An arginine on one strand of the target, a bacterial YggU family protein, meets four side chains of the starting design, a 119-residue nanobody. Every structure and binding change here comes from a computational model of the interface, not from measurement.

Target: MYIRVRVAAGAKKESFEQVSEDSFLVSVKDPAEQNFANRRVLELIAAHFGINPKQVRIISGHHSPGKILSVPD

Starting nanobody: QVQLVESGGGLVQAGGSLRLSCAASGYISSIKEMGWYRQAPGKERELVAGILTGSGATYYADSVKGRFTISRDNAKNTVYLQMNSLKPEDTAVYYCAADERFSFRPDYWGQGTQVTVSS

This is the structural model for those sequences.
Amino acid sequence: MYIRVRVAAGAKKESFEQVSEDSFLVSVKDPAEQNFANRRVLELIAAHFGINPKQVRIISGHHSPGKILSVPD
Amino acid sequence: QVQLVESGGGLVQAGGSLRLSCAASGYISSIKEMGWYRQAPGKERELVAGILTGSGATYYADSVKGRFTISRDNAKNTVYLQMNSLKPEDTAVYYCAADERFSFRPDYWGQGTQVTVSS
Repeated sequence: MYIRVRVAAGAKKESFEQVSEDSFLVSVKDPAEQNFANRRVLELIAAHFGINPKQVRIISGHHSPGKILSVPD
Repeated sequence: QVQLVESGGGLVQAGGSLRLSCAASGYISSIKEMGWYRQAPGKERELVAGILTGSGATYYADSVKGRFTISRDNAKNTVYLQMNSLKPEDTAVYYCAADERFSFRPDYWGQGTQVTVSS
């Protein structure tokens, strides 16, 4: 299953919101550098779906605010 | 329907600045996100910056953060991209885009405006 995420890295506050069946808005305090922000995004998405973060993969957009992620069906 | 019209592209020296504008018209009340994408020759179109029409939250590609600023004039339904400290790798056609449904797949695109940064 593919989902779409908009990410604000280095934000003052963390936030997580589902805005449609497959679309999410995420803010993380972590900086974009060295995958810190991406790792936190994967953790938040995994928690939402009740799965392990290693089961969430970035399909596209590693350096983009717009990401496509894969989660188990 | 929604029409998007970009302006402000051109040729600029490295280190210079440009400001792009995108005016939206038509059924604009349903738009949830507006943004700027760019496409360099031989590359895929990529999201550069976006802004949510409700909250005003903004987000940026890693490569432009700190140099580009997206903003919106709610009264005119116009989105701007202020581009500072321009680099030759910023050379691309810049497209304005609008999304009605938080799909994060833009429903509407402008025709694009060329930005060329010379070294």

Numbering is sequential along each chain rather than by an antibody scheme. Target residues are marked as such, and all others are the nanobody's. That arginine, target R6, touches E33 in the CDR1 loop, L47 in the framework, Y59 in CDR2 and F104 in CDR3. Each step alters the running best, initially the starting design, and is compared with it.

## Step 1

Is the E33D/R105E variant predicted to bind more strongly? No, far more weakly, with no reliable pose. E33 forms a salt bridge with target R6, which the shorter aspartate may struggle to reach. R105 pairs with target D22, which glutamate could repel.

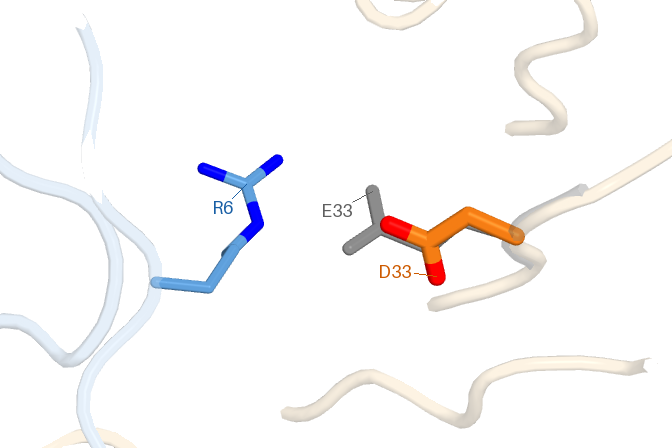
E33D is overlaid on the earlier pose near target R6, with the old side chain gray, the new one orange and the target blue. Dashes in these pictures mark polar contacts in a single prediction; the text goes by what most predictions agree on, which may be fewer bonds.

## Step 2

Consider E33R/F104G. Does it raise, lower or preserve predicted binding? It lowers it sharply, leaving the pose uncertain. Arginine replaces an attraction to target R6 with likely repulsion, while glycine removes the ring lying against target R4, V5, R6, S23 and L25.

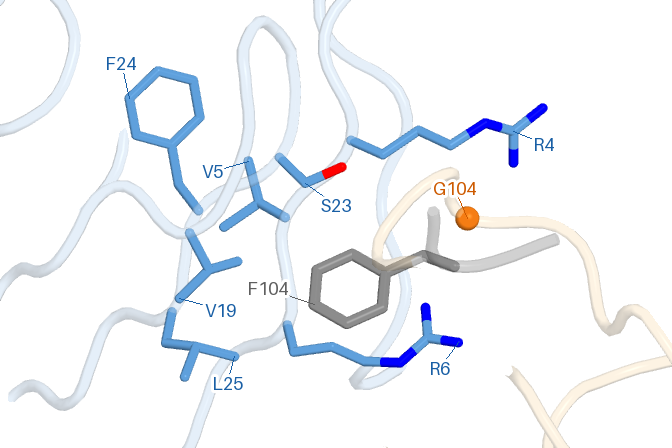
F104G is overlaid on the earlier pose beside target R4, V5 and R6.

## Step 3

Is predicted binding diminished in the S55R/A57I variant? No, it is enhanced, and this becomes the running best. Neither original CDR2 residue holds a steady contact. Now R55 forms a salt bridge with target E17, I57 grazes target L25, and F104 also reaches target V19. The new charge pair plausibly helps, though its share is not isolated.

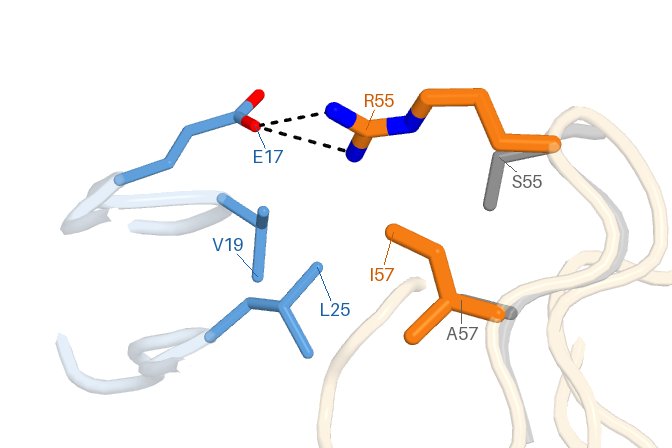
S55R and A57I are shown with target E17, V19 and L25.

## Step 4

Where does T58M/Y59D fall: stronger binder, weaker binder or no change? It is predicted to be much weaker, with no dependable pose. T58 only brushes target A8, but Y59 rests on target R6, A8 and P65, a surface that a small, charged aspartate probably cannot cover.

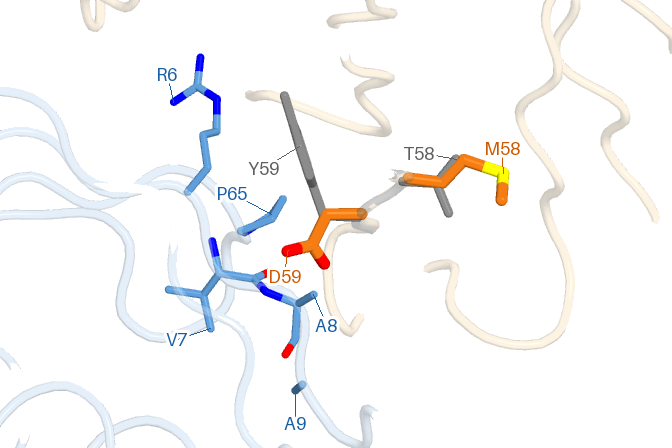
T58M and Y59D are overlaid on the earlier pose near target R6, A8 and P65.

## Step 5

Is the Y59F/R105I variant predicted to bind more strongly? Yes, and both substitutions carry forward. F59 keeps the tyrosine's contacts and adds target V7, while F104 gains target F24. Like the arginine before it, I105 lies against target R4, but without bringing two positive charges together, which may ease repulsion.

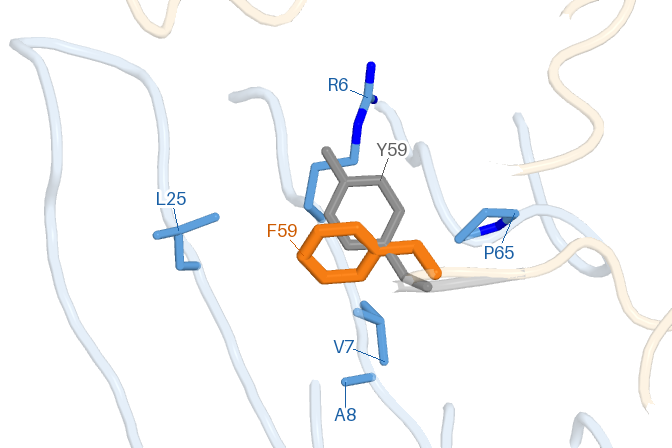
Y59F is shown with target R6, V7, A8 and P65.

## Step 6

Consider F59Y/F102N. Does predicted binding rise, fall or hold? It falls steeply. Y59 keeps the ring's contacts and adds target L25. In CDR3, F102 packs against target V19 and makes a backbone hydrogen bond to target S23, whereas N102 only skims target V19, S20 and S23. E33 also loses its packing against target R6. The looser fit may explain the drop.

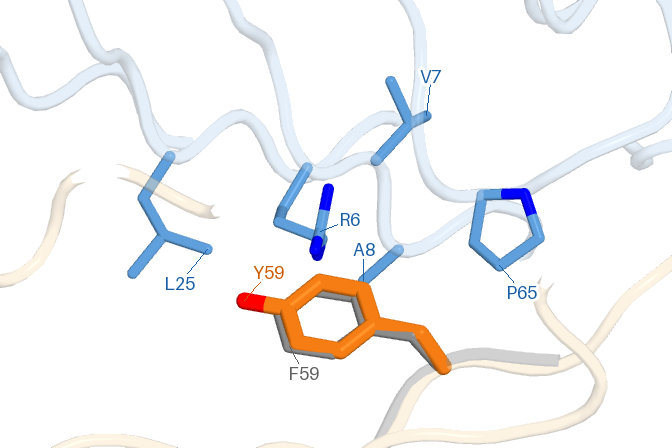
F59Y is shown with target R6, A8, L25 and P65.

## Step 7

Is predicted binding diminished in the F59L/F104E variant? Yes, greatly, and no convincing pose emerges. Both flat rings flanking target R6 disappear. Glutamate might seem suited to the nearby arginines, but F104 also touches nonpolar target V5, V19, F24 and L25, where burying a charge is probably costly.

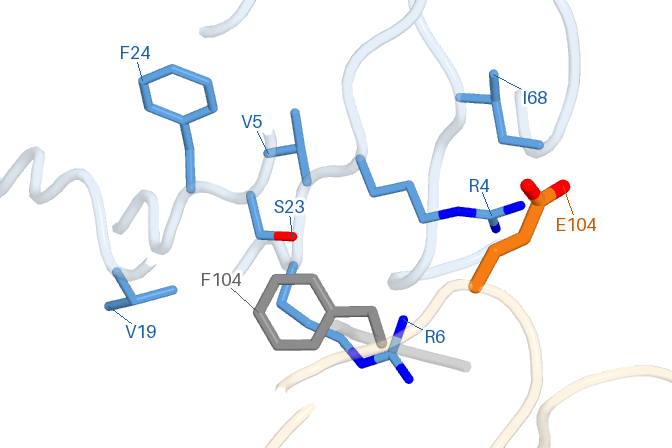
F104E is overlaid on the earlier pose among target R4, R6, V19 and F24.

## Step 8

Is F102G/S103A a stronger binder, a weaker one or unchanged? The model makes it far weaker and cannot place it confidently. S103 has only glancing contact with target R4 and S23. Glycine at 102 leaves no side chain for target V19 and may make CDR3 too flexible.

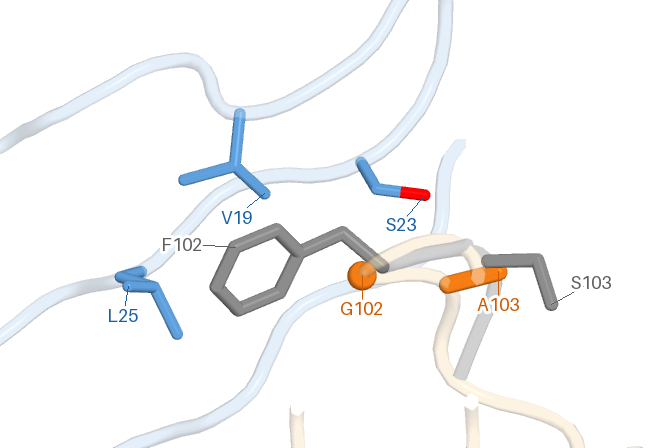
F102G and S103A are overlaid on the earlier pose near target V19, S23 and L25.

## Step 9

Is the F59D/F104R variant predicted to bind more strongly? No, far more weakly, without a trustworthy pose. Two aromatic residues that pack against the target become charged, and R104 would probably face repulsion from target R4 and R6.

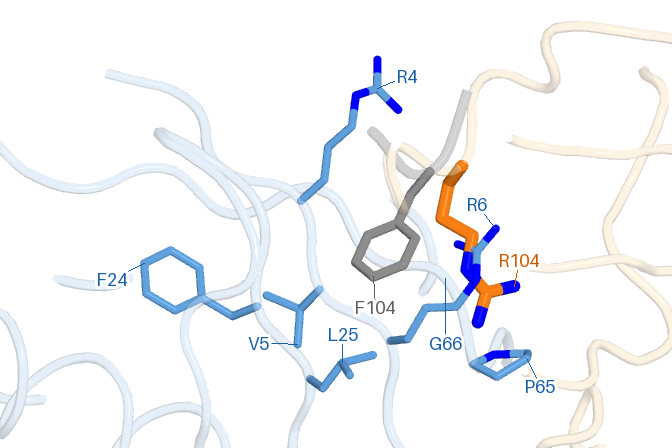
F104R is overlaid on the earlier pose beside target R4, R6 and F24.

## Step 10

Consider R55S/I105R. Does it raise, lower or preserve predicted binding? It lowers it. Serine gives up the salt bridge to target E17, R105 again puts positive charge beside target R4, and F104 loses target F24. This supports the charge reasoning of steps 3 and 5 without separating the two effects.

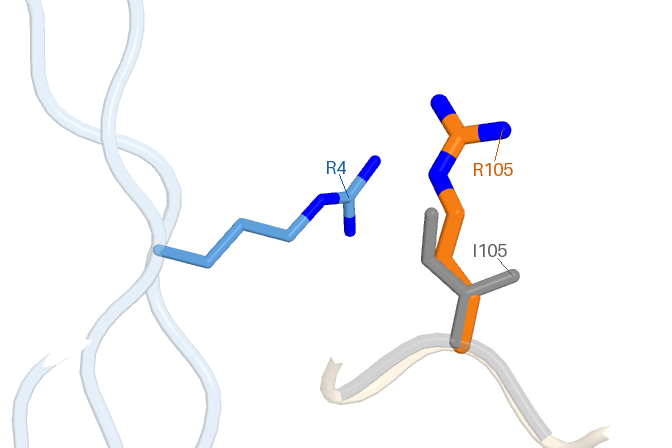
I105R is shown beside target R4.

## Step 11

Is predicted binding diminished in the E33G/F59L variant? Yes, severely, and the pose is unresolved. Glycine removes both the salt bridge and the packing that E33 offers target R6. Leucine stays hydrophobic but may fit target R6, V7, A8 and P65 less well than a ring.

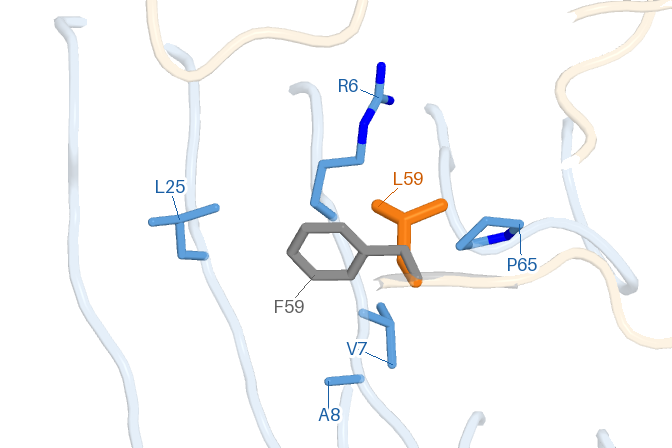
F59L is overlaid on the earlier pose near target R6, A8 and P65.

## Step 12

Which describes F59D/F104A: stronger, weaker or unchanged? Much weaker, by prediction, with no settled pose. Alanine brings no charge to 104, but it is probably too small to span the target strands as phenylalanine does. The ring at 59 is lost too, so the cause is unclear.

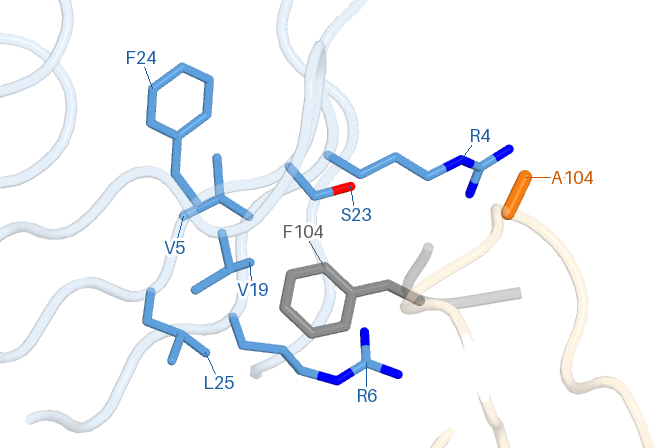
F104A is overlaid on the earlier pose among target R4, R6, V19 and L25.

## Step 13

Is the L52A/F102N variant predicted to bind more strongly? Yes, and it becomes the running best. L52 packs against target L25, which A52 merely brushes. N102, however, keeps the contact with target V19 and makes backbone hydrogen bonds to target S20 as well as S23, while F104 gains one to target R6. Since F102N also appears in step 6, context seems to matter: a smaller residue at 52 may let CDR3 settle closer.

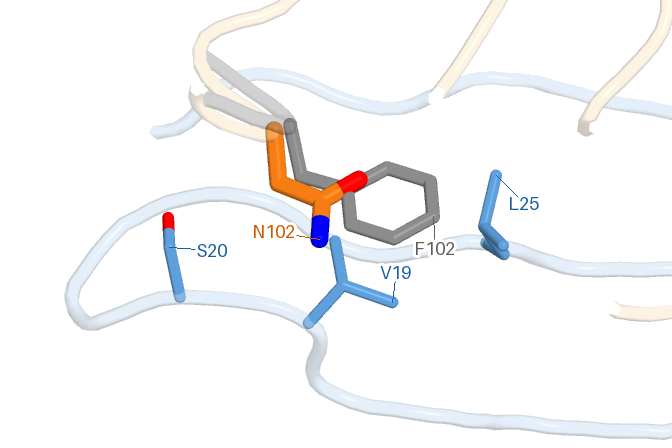
F102N is shown with target V19, S20 and L25.

## Step 14

Consider I57Q/F104Y. Does predicted binding rise, fall or hold? It drops heavily, with no credible pose. I57 only lightly touches target A8 and S27. Tyrosine keeps the ring at 104, but its hydroxyl may not fit near target V5 and F24, although the glutamine could also be responsible.

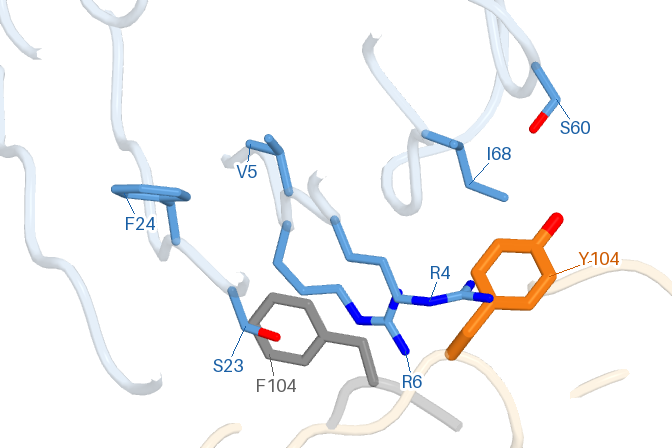
F104Y is overlaid on the earlier pose beside target R4, V5, R6 and F24.

## Step 15

Is predicted binding diminished in the S103G/F104V variant? Yes, by a wide margin, and the pose is in doubt. Valine is nonpolar but probably too short to reach from target R4 and R6 across to target V19 and F24. Glycine next door may loosen the loop.

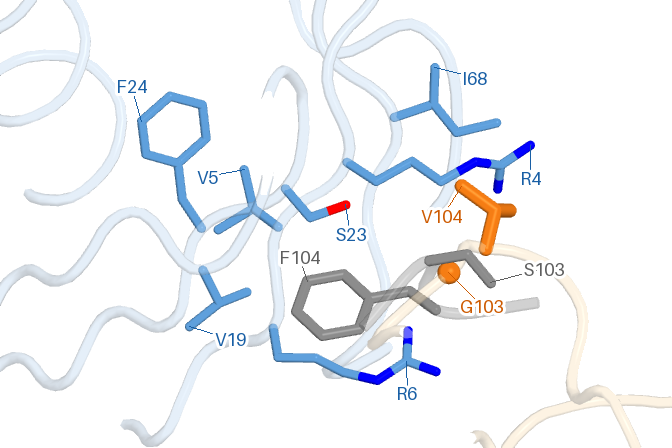
S103G and F104V are overlaid on the earlier pose near target R4, R6 and S23.

## Step 16

Is A52L/T58Y stronger, weaker or unchanged? It is predicted to be far weaker. L52 regains its packing against target L25, Y58 grazes target A8 just as threonine does, and S103 adds a backbone hydrogen bond to target S23. These contacts do not explain the loss. As in step 6, L52 accompanies N102, hinting that the two suit each other poorly.

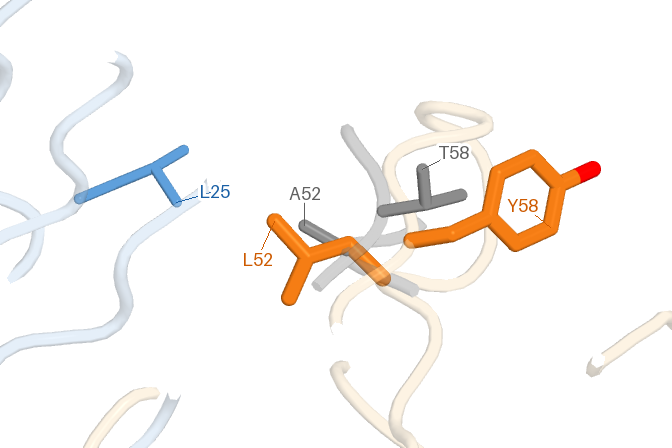
A52L and T58Y are shown with target L25.

## Step 17

Is the S103G/I105V variant predicted to bind more strongly? No, far more weakly, with no firm pose. S103 barely reaches the target, and valine trims just one carbon from the side chain against target R4. Those contacts hardly account for so large a drop, but glycine may unsettle CDR3.

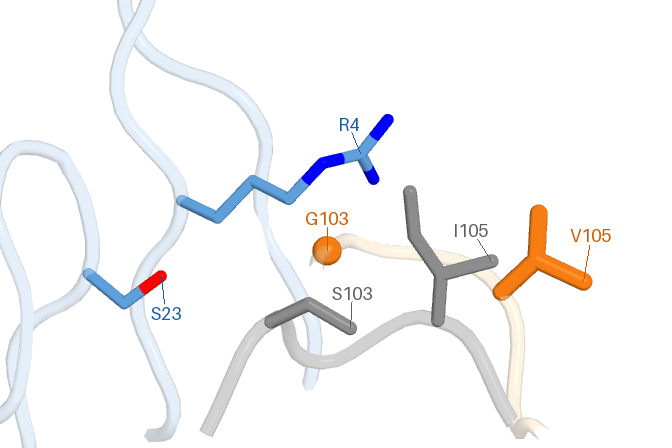
S103G and I105V are overlaid on the earlier pose near target R4 and S23.

## What the target asks of a binder

The best design overall comes from step 13 and carries L52A/S55R/A57I/Y59F/F102N/R105I. It is predicted to bind far better than the starting design, with a confidently modelled interface.

Final nanobody: QVQLVESGGGLVQAGGSLRLSCAASGYISSIKEMGWYRQAPGKERELVAGIATGRGITFYADSVKGRFTISRDNAKNTVYLQMNSLKPEDTAVYYCAADERNSFIPDYWGQGTQVTVSS

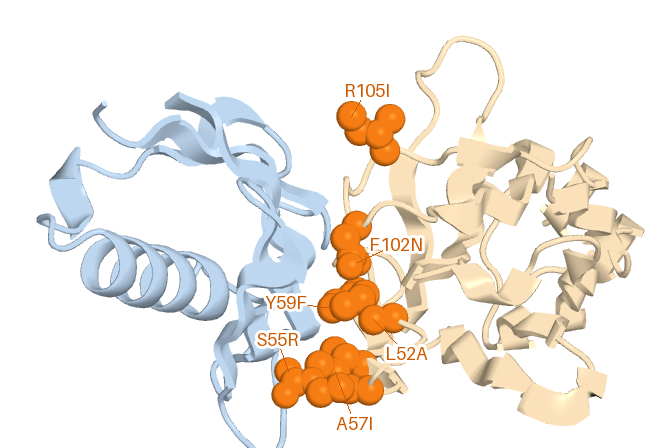
The final complex shows the target in pale blue, the nanobody in pale orange and the substituted side chains as orange spheres.

The predictions favor surrounding target R6 with a glutamate at 33, an aromatic ring at 59 (phenylalanine in the best design) and phenylalanine at 104. They also favor arginine at 55, which pairs with target E17 and hydrogen-bonds to target S15, and uncharged isoleucine at 105 against target R4. Asparagine at 102, with backbone hydrogen bonds to target S20 and S23, is favored in the company of alanine at 52.

The framework contributes too, though it is never varied: L47 lies against target R6 and P65, D62 hydrogen-bonds to target H63, and K65 to the backbone of target A9.

Because every step changes two residues, the preferences at single positions remain inferences. With that caution, the predictions argue against replacing E33 or F104, losing the ring at 59, putting glycine at 102 or 103, and placing positive charge beside target R4 or R6.